Engineer: The target is a Nudix hydrolase domain-containing protein.

Target sequence: MPTEPLRCAGALIVDDDGRIFIQRRSPDRRLFPNTWDIVGGHLEAGEGLEDALRREVEEETGWTVSVVLGTVGEYTYTGDDGIERVETDFLVRVDGDLGRPRLEPGKHTEWRWITESEASVLDEHRDLNNGLIRRIADDGFAALHLLGL

Starting binder: MTEEEKEKEFERLLDEIEKLHEEPGLSEKKFKYIIRFVELQYKFLPFDPYKKIAELIKKNLKSK

Analyst: All structures here, and all verdicts on whether binding rises, falls or holds, are computed rather than measured.

Engineer: The first trial makes binder substitutions I34A and Q41A in helix 2 and N60G in helix 3. I34 touches target L146, Q41 lies against target G70 and T71 and hydrogen-bonds to the latter's backbone, and N60 bonds to the target backbone at H145 and L146. Does the binder hold on any differently?

Analyst: Yes, its predicted hold is far weaker, and no reliable pose emerges. Trimming these side chains probably costs both packing and hydrogen bonds. The start remains the working design.

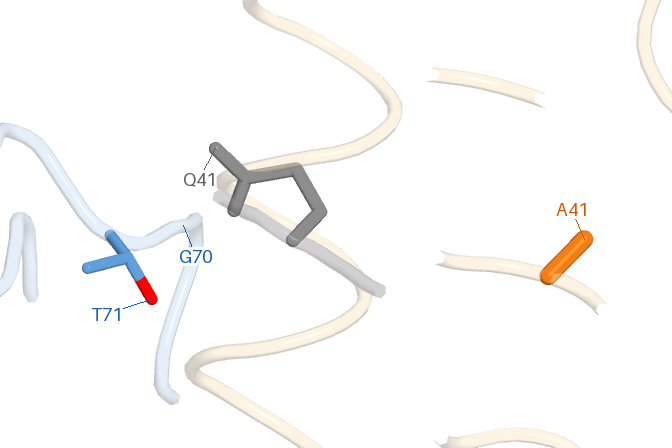
Q41A overlaid on the earlier pose, with the old side chain gray, the new one orange, and target G70 and T71 blue. Dashes in these pictures mark polar contacts in a single prediction; the text counts only contacts that most of the models share.

Engineer: Next come F44Y in helix 2, and P49Q and L56R in helix 3. F44 rests against target L49, T71 and T88, P49 has no steady contact, and L56 touches target L147. Is this a downgrade?

Analyst: No, it is a large predicted upgrade and becomes the working design. Y44 keeps the ring's packing and adds hydrogen bonds to target E74 and T88. Q49, R56 and Y33 bond to the target backbone at V68, L147 and D139, respectively. Adding polar contacts while preserving packing probably helps, though no substitution earns the credit alone.

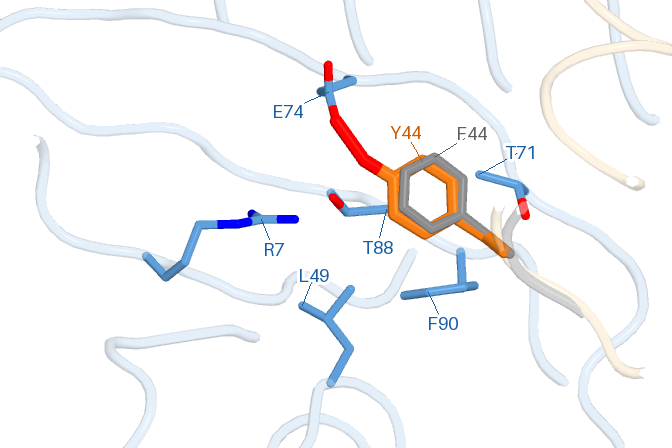
F44Y among target R7, L49, T71, E74, T88 and F90.

Engineer: Tell me whether Q49T, I53A and R56L in helix 3 affect binding. Q49 and R56 make those backbone bonds, and I53 leans on target L147.

Analyst: They seem to: predicted binding weakens. Both bonds disappear, and A53 only grazes target L69 and L147. Any of these losses could contribute.

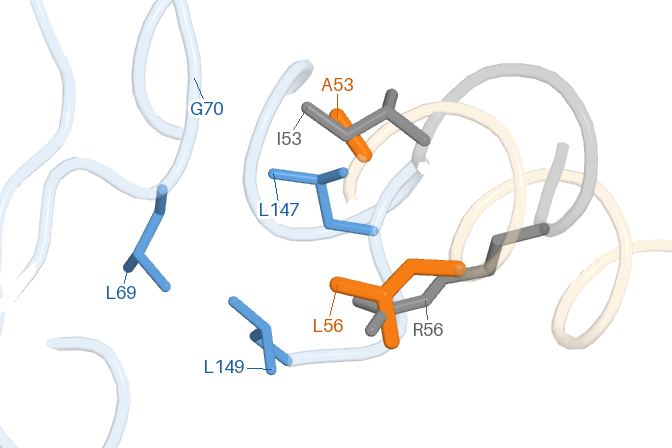
R56L and I53A near target L69 and L147.

Engineer: In helix 2, I34 touches target L146, F37 covers target A143, L146 and L147, and Y44 bonds to target E74 and T88. With I34K, F37L and Y44H, does the hold change?

Analyst: Yes, it is predicted to loosen greatly, leaving no dependable pose. Shrinking two aromatic side chains and putting a charge beside a leucine may spoil the hydrophobic fit.

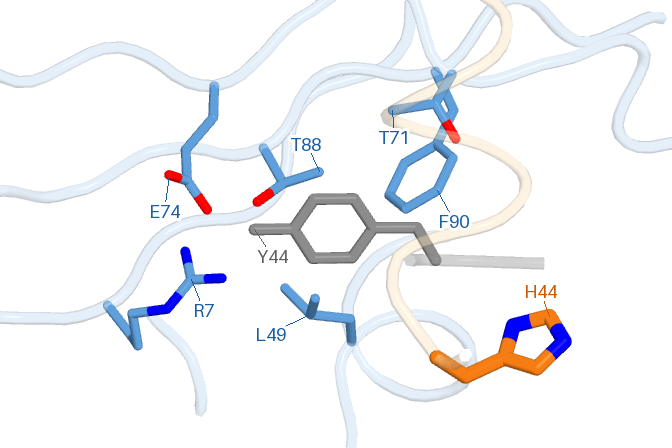
Y44H overlaid on the earlier pose, near target T71, E74 and T88.

Engineer: Binder I57, in helix 3, only brushes target L146. Should I57W count as a downgrade?

Analyst: Yes, a large one in the prediction. The tryptophan does settle against target L146, while binder Y33 moves its backbone bond from target D139 to A143. The contacts don't explain the loss, though the bulky ring may disturb how the helices sit.

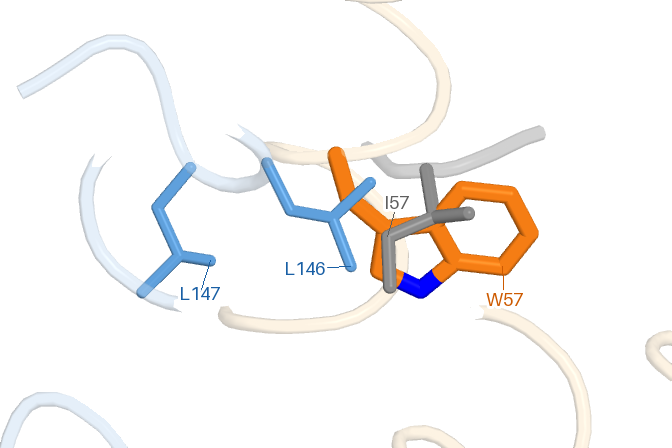
I57W beside target L146 and L147.

Engineer: N60, in the binder's helix 3, now barely reaches target L146. Does N60K affect binding?

Analyst: It seems to: predicted binding improves, and K60 joins the working design. It bonds to the backbone of target H145, while binder Y33 gains a backbone bond to target V72 and packing against target D139. Lysine's length probably helps it reach an exposed carbonyl near the end of the target helix.

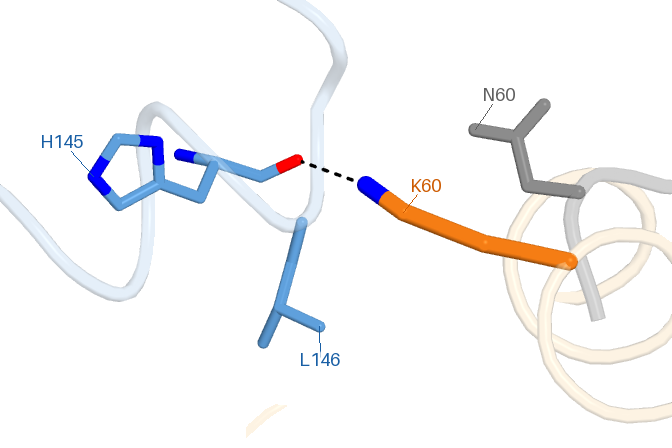
N60K beside target H145 and L146.

Engineer: Suppose we swap in L40A in helix 2, with K52E and K60N in helix 3. L40 lies on target T71 and G73, K52 has no steady partner, and K60 bonds to target H145. Is the hold different?

Analyst: Yes, the modelled hold is far weaker. A40 no longer reaches target G73, E52 makes no lasting contact, and N60 bonds to the backbone of target L146 instead. Giving up the lysine and thinning the packing probably both cost something.

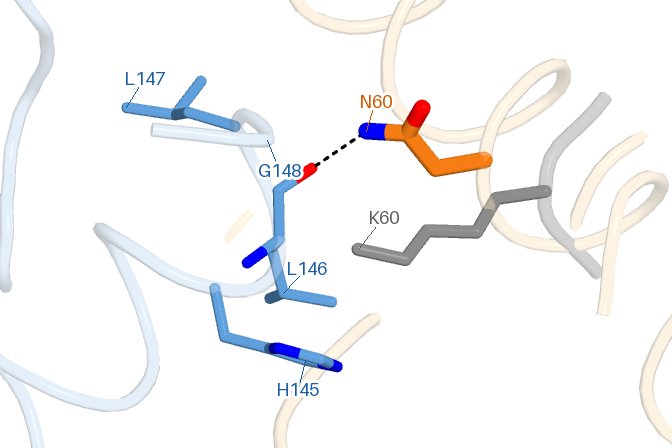
K60N near target H145, L146 and L147.

Engineer: Loop residue P24 and helix 3 residues Y50 and K51 have no steady target contact. Are P24K, Y50F and K51I together a step down?

Analyst: No, essentially a lateral move in the prediction, so the working design stays. Some contacts shift elsewhere, but the new residues don't engage the target either, which may be why they are tolerated.

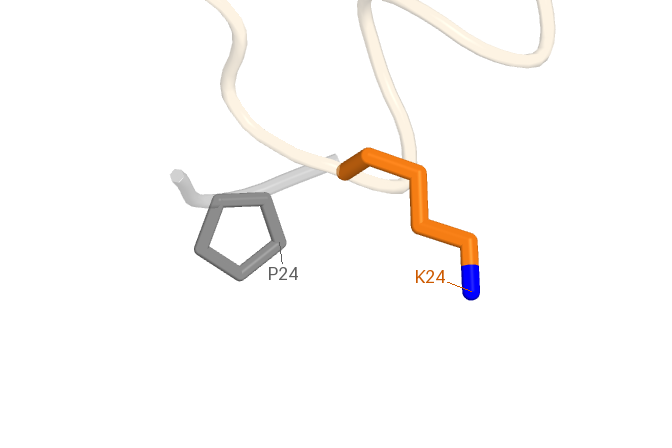
P24K, with the old binder overlaid on the new pose and no target residue close enough to draw.

Engineer: Y33, in helix 2, bonds to the backbone of target V72 and nestles against target D139, A142 and L146. Tell me whether Y33L affects binding.

Analyst: It seems to: computed binding weakens sharply, with no trustworthy pose. Leucine is hydrophobic but lacks the flat ring and hydroxyl that apparently let tyrosine bridge the target's helix and strand.

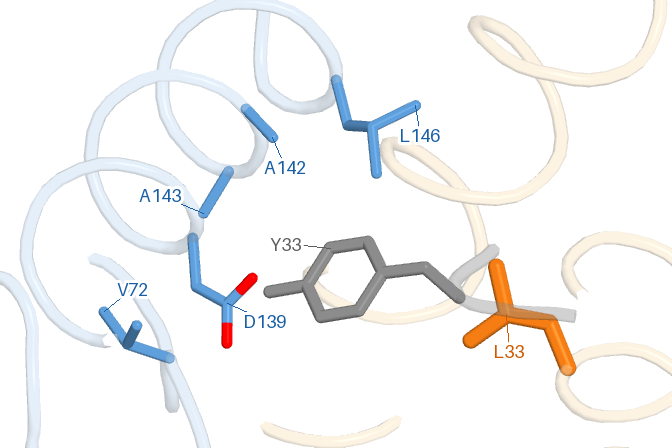
Y33L overlaid on the earlier pose, near target V72, D139, A142 and L146.

Engineer: Take E7K, R36K and I53A, one in each binder helix. E7 has no steady contact, R36 bonds to the backbone of target E74, and I53 touches target L147. Does the binder hold differently?

Analyst: Yes, it is predicted to lose hold. K7 and K36 make no steady contact, A53 just skims target L69 and L147, and binder Y33 loses several contacts. I53A now appears in two weaker variants, suggesting that its lost bulk matters without proving it.

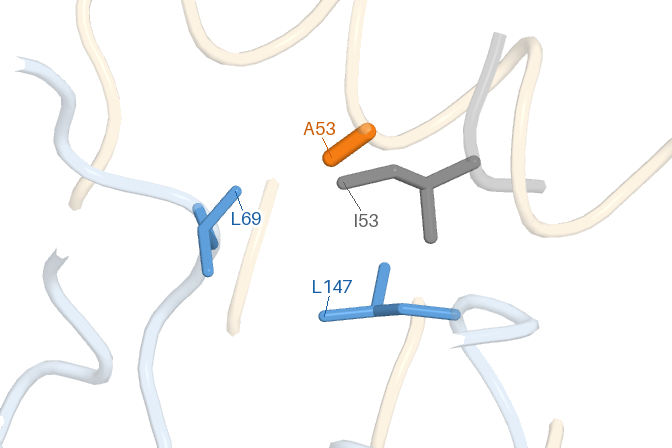
I53A beside target L69 and L147.

Engineer: Binder R36 and Q41 in helix 2 and Q49 in helix 3 bond to the target backbone at E74, T71 and V68, respectively. Is the R36M, Q41R and Q49R variant a downgrade?

Analyst: Yes, a steep predicted one, without a credible pose. Methionine cannot replace arginine's hydrogen bond, and the new arginines may be too long to sit where the glutamines do.

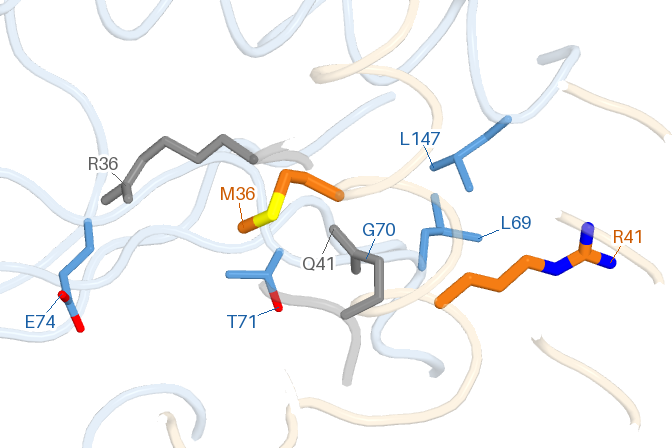
Q41R and R36M overlaid on the earlier pose, near target G70, T71 and E74.

Engineer: Does R36K alone, replacing that arginine bonded to target E74, affect binding?

Analyst: It doesn't appear to in the prediction, and R36 stays. Lysine loses the bond, so that contact looks dispensable. The earlier loss involving R36K therefore more likely reflects I53A, E7K or the combination.

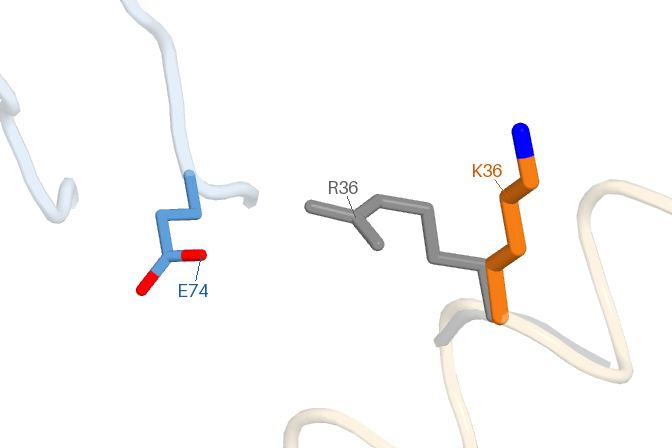
R36K beside target E74.

Engineer: R56, in helix 3, rests on target L147 and bonds to its backbone. If we swap in R56Y, does the hold change?

Analyst: Not really; the predicted hold is about the same, and R56 stays. Tyrosine lies against target L147 and G148 without the bond, so either packing compensates or the bond adds little.

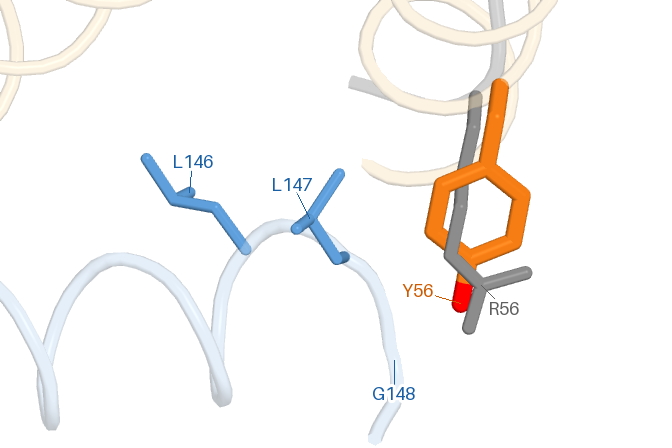
R56Y near target L146, L147 and G148.

Engineer: Would R56E, replacing the same arginine on target L147, be a downgrade?

Analyst: No, a lateral move by prediction, and it isn't kept. Glutamate reverses the charge and makes no steady contact, suggesting that this position contributes little to the working design.

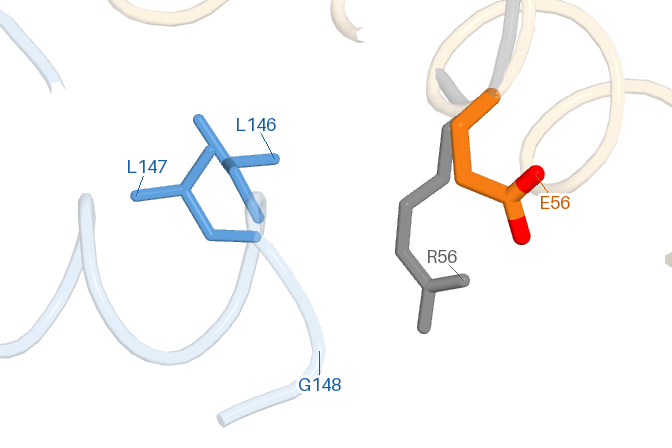
R56E near target L146, L147 and G148.

Engineer: Tell me whether L40Q affects binding. That helix 2 leucine covers target T71 and G73.

Analyst: It seems to: modelled binding weakens. Glutamine only grazes target T71 and E74, and binder Y33 loses its bond to target V72. Glycine leaves the strand's surface exposed, and a sizeable nonpolar side chain probably covers it better than a polar or small one.

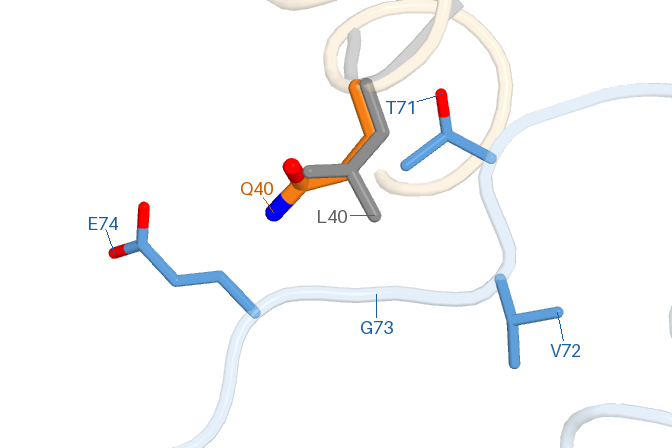
L40Q beside target T71, V72, G73 and E74.

Engineer: Now Y44H, L45V and R56L. Y44 bonds to target R7, E74 and T88 and touches target L49, T71 and F90. L45, in the following loop, skims target V68, G70 and T71, and R56 bonds to target L147. Is the hold any different?

Analyst: Yes, it is predicted to be far weaker. H44 retains only packing with target T71 and T88 and a bond to target E74. V45 makes slight contact, and L56 packs without bonding. Since position 56 tolerates other changes, the smaller ring at 44 is the likeliest cause, though it isn't isolated.

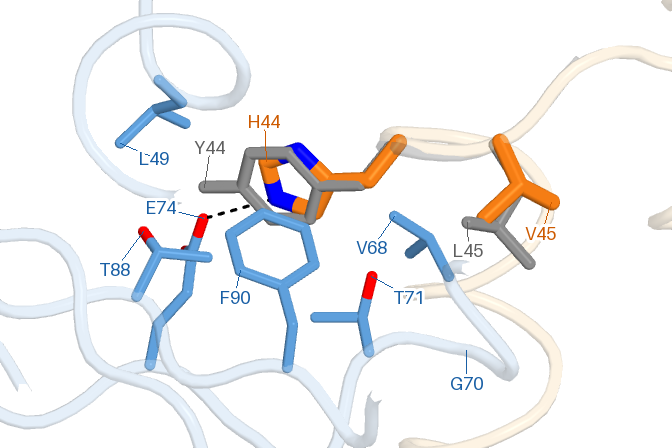
Y44H and L45V near target L49, T71, E74, T88 and F90.

Engineer: Should Y33V, replacing the helix 2 tyrosine between target V72 and the target helix, be considered a downgrade?

Analyst: Yes, a predicted downgrade. Valine scarcely reaches target L146, again suggesting that the ring and hydroxyl matter. The contacts don't explain why it fares less badly than leucine.

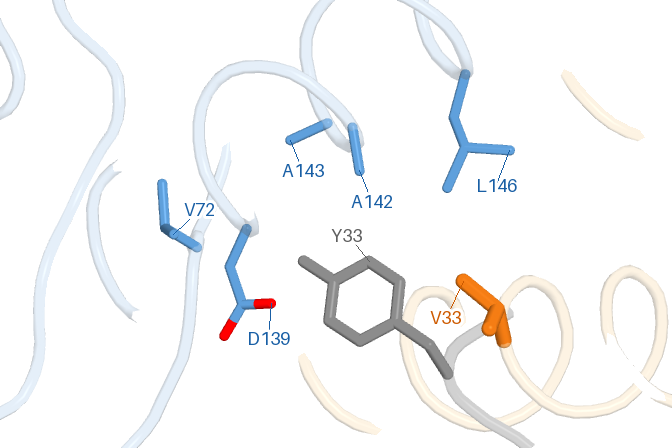
Y33V near target V72, D139, A142 and L146.

Engineer: Do L40P in helix 2, with Q49F and K60N in helix 3, affect binding? L40 covers target T71 and G73, while Q49 and K60 bond to the target backbone at V68 and H145.

Analyst: They seem to: predicted binding weakens greatly, and the pose is uncertain. Proline may disrupt the main binding helix, and phenylalanine cannot make glutamine's bond, but the effects can't be separated.

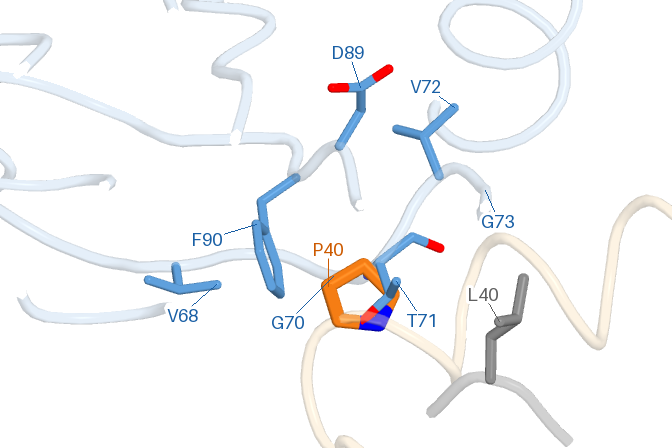
L40P overlaid on the earlier pose, near target T71, V72 and G73.

Engineer: Which design comes out best overall?

Analyst: The one carrying F44Y, P49Q, L56R and N60K, which has a confidently modelled interface and is predicted to bind far better than the start.

Final binder: MTEEEKEKEFERLLDEIEKLHEEPGLSEKKFKYIIRFVELQYKYLPFDQYKKIAERIKKKLKSK

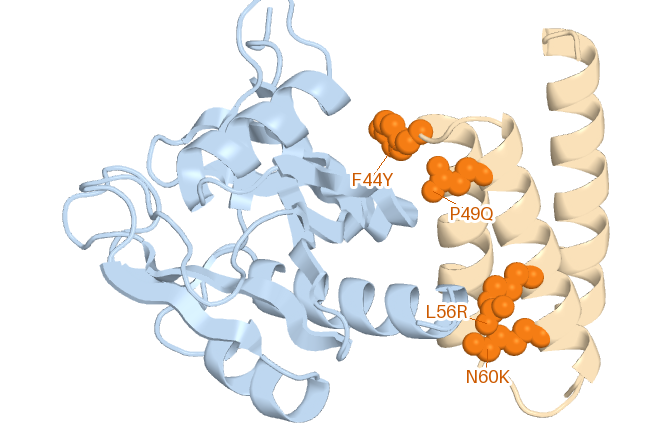
The final complex, with the target pale blue, the binder pale orange, and side chains that differ from the start as orange spheres.

Engineer: What does this target want from a binder?

Analyst: The predictions favor a helix spanning the target's strand around T71 to E74 and its helical patch around L146 and L147. On the binder, they favor tyrosines that both pack and hydrogen-bond at 33 and probably 44, a nonpolar leucine at 40, and lysine at 60 to reach the target backbone. Combined substitutions give less direct support for hydrophobic bulk at 34, 37 and 53 and backbone-binding glutamines at 41 and 49. Binder K43 forms a salt bridge with target E74, but its value is untested.

Binder positions 36 and 56 can lose their hydrogen bonds at little predicted cost. The changes to avoid are shrinking the tyrosines, putting tryptophan at 57, and placing glutamine, or probably alanine or proline, at 40.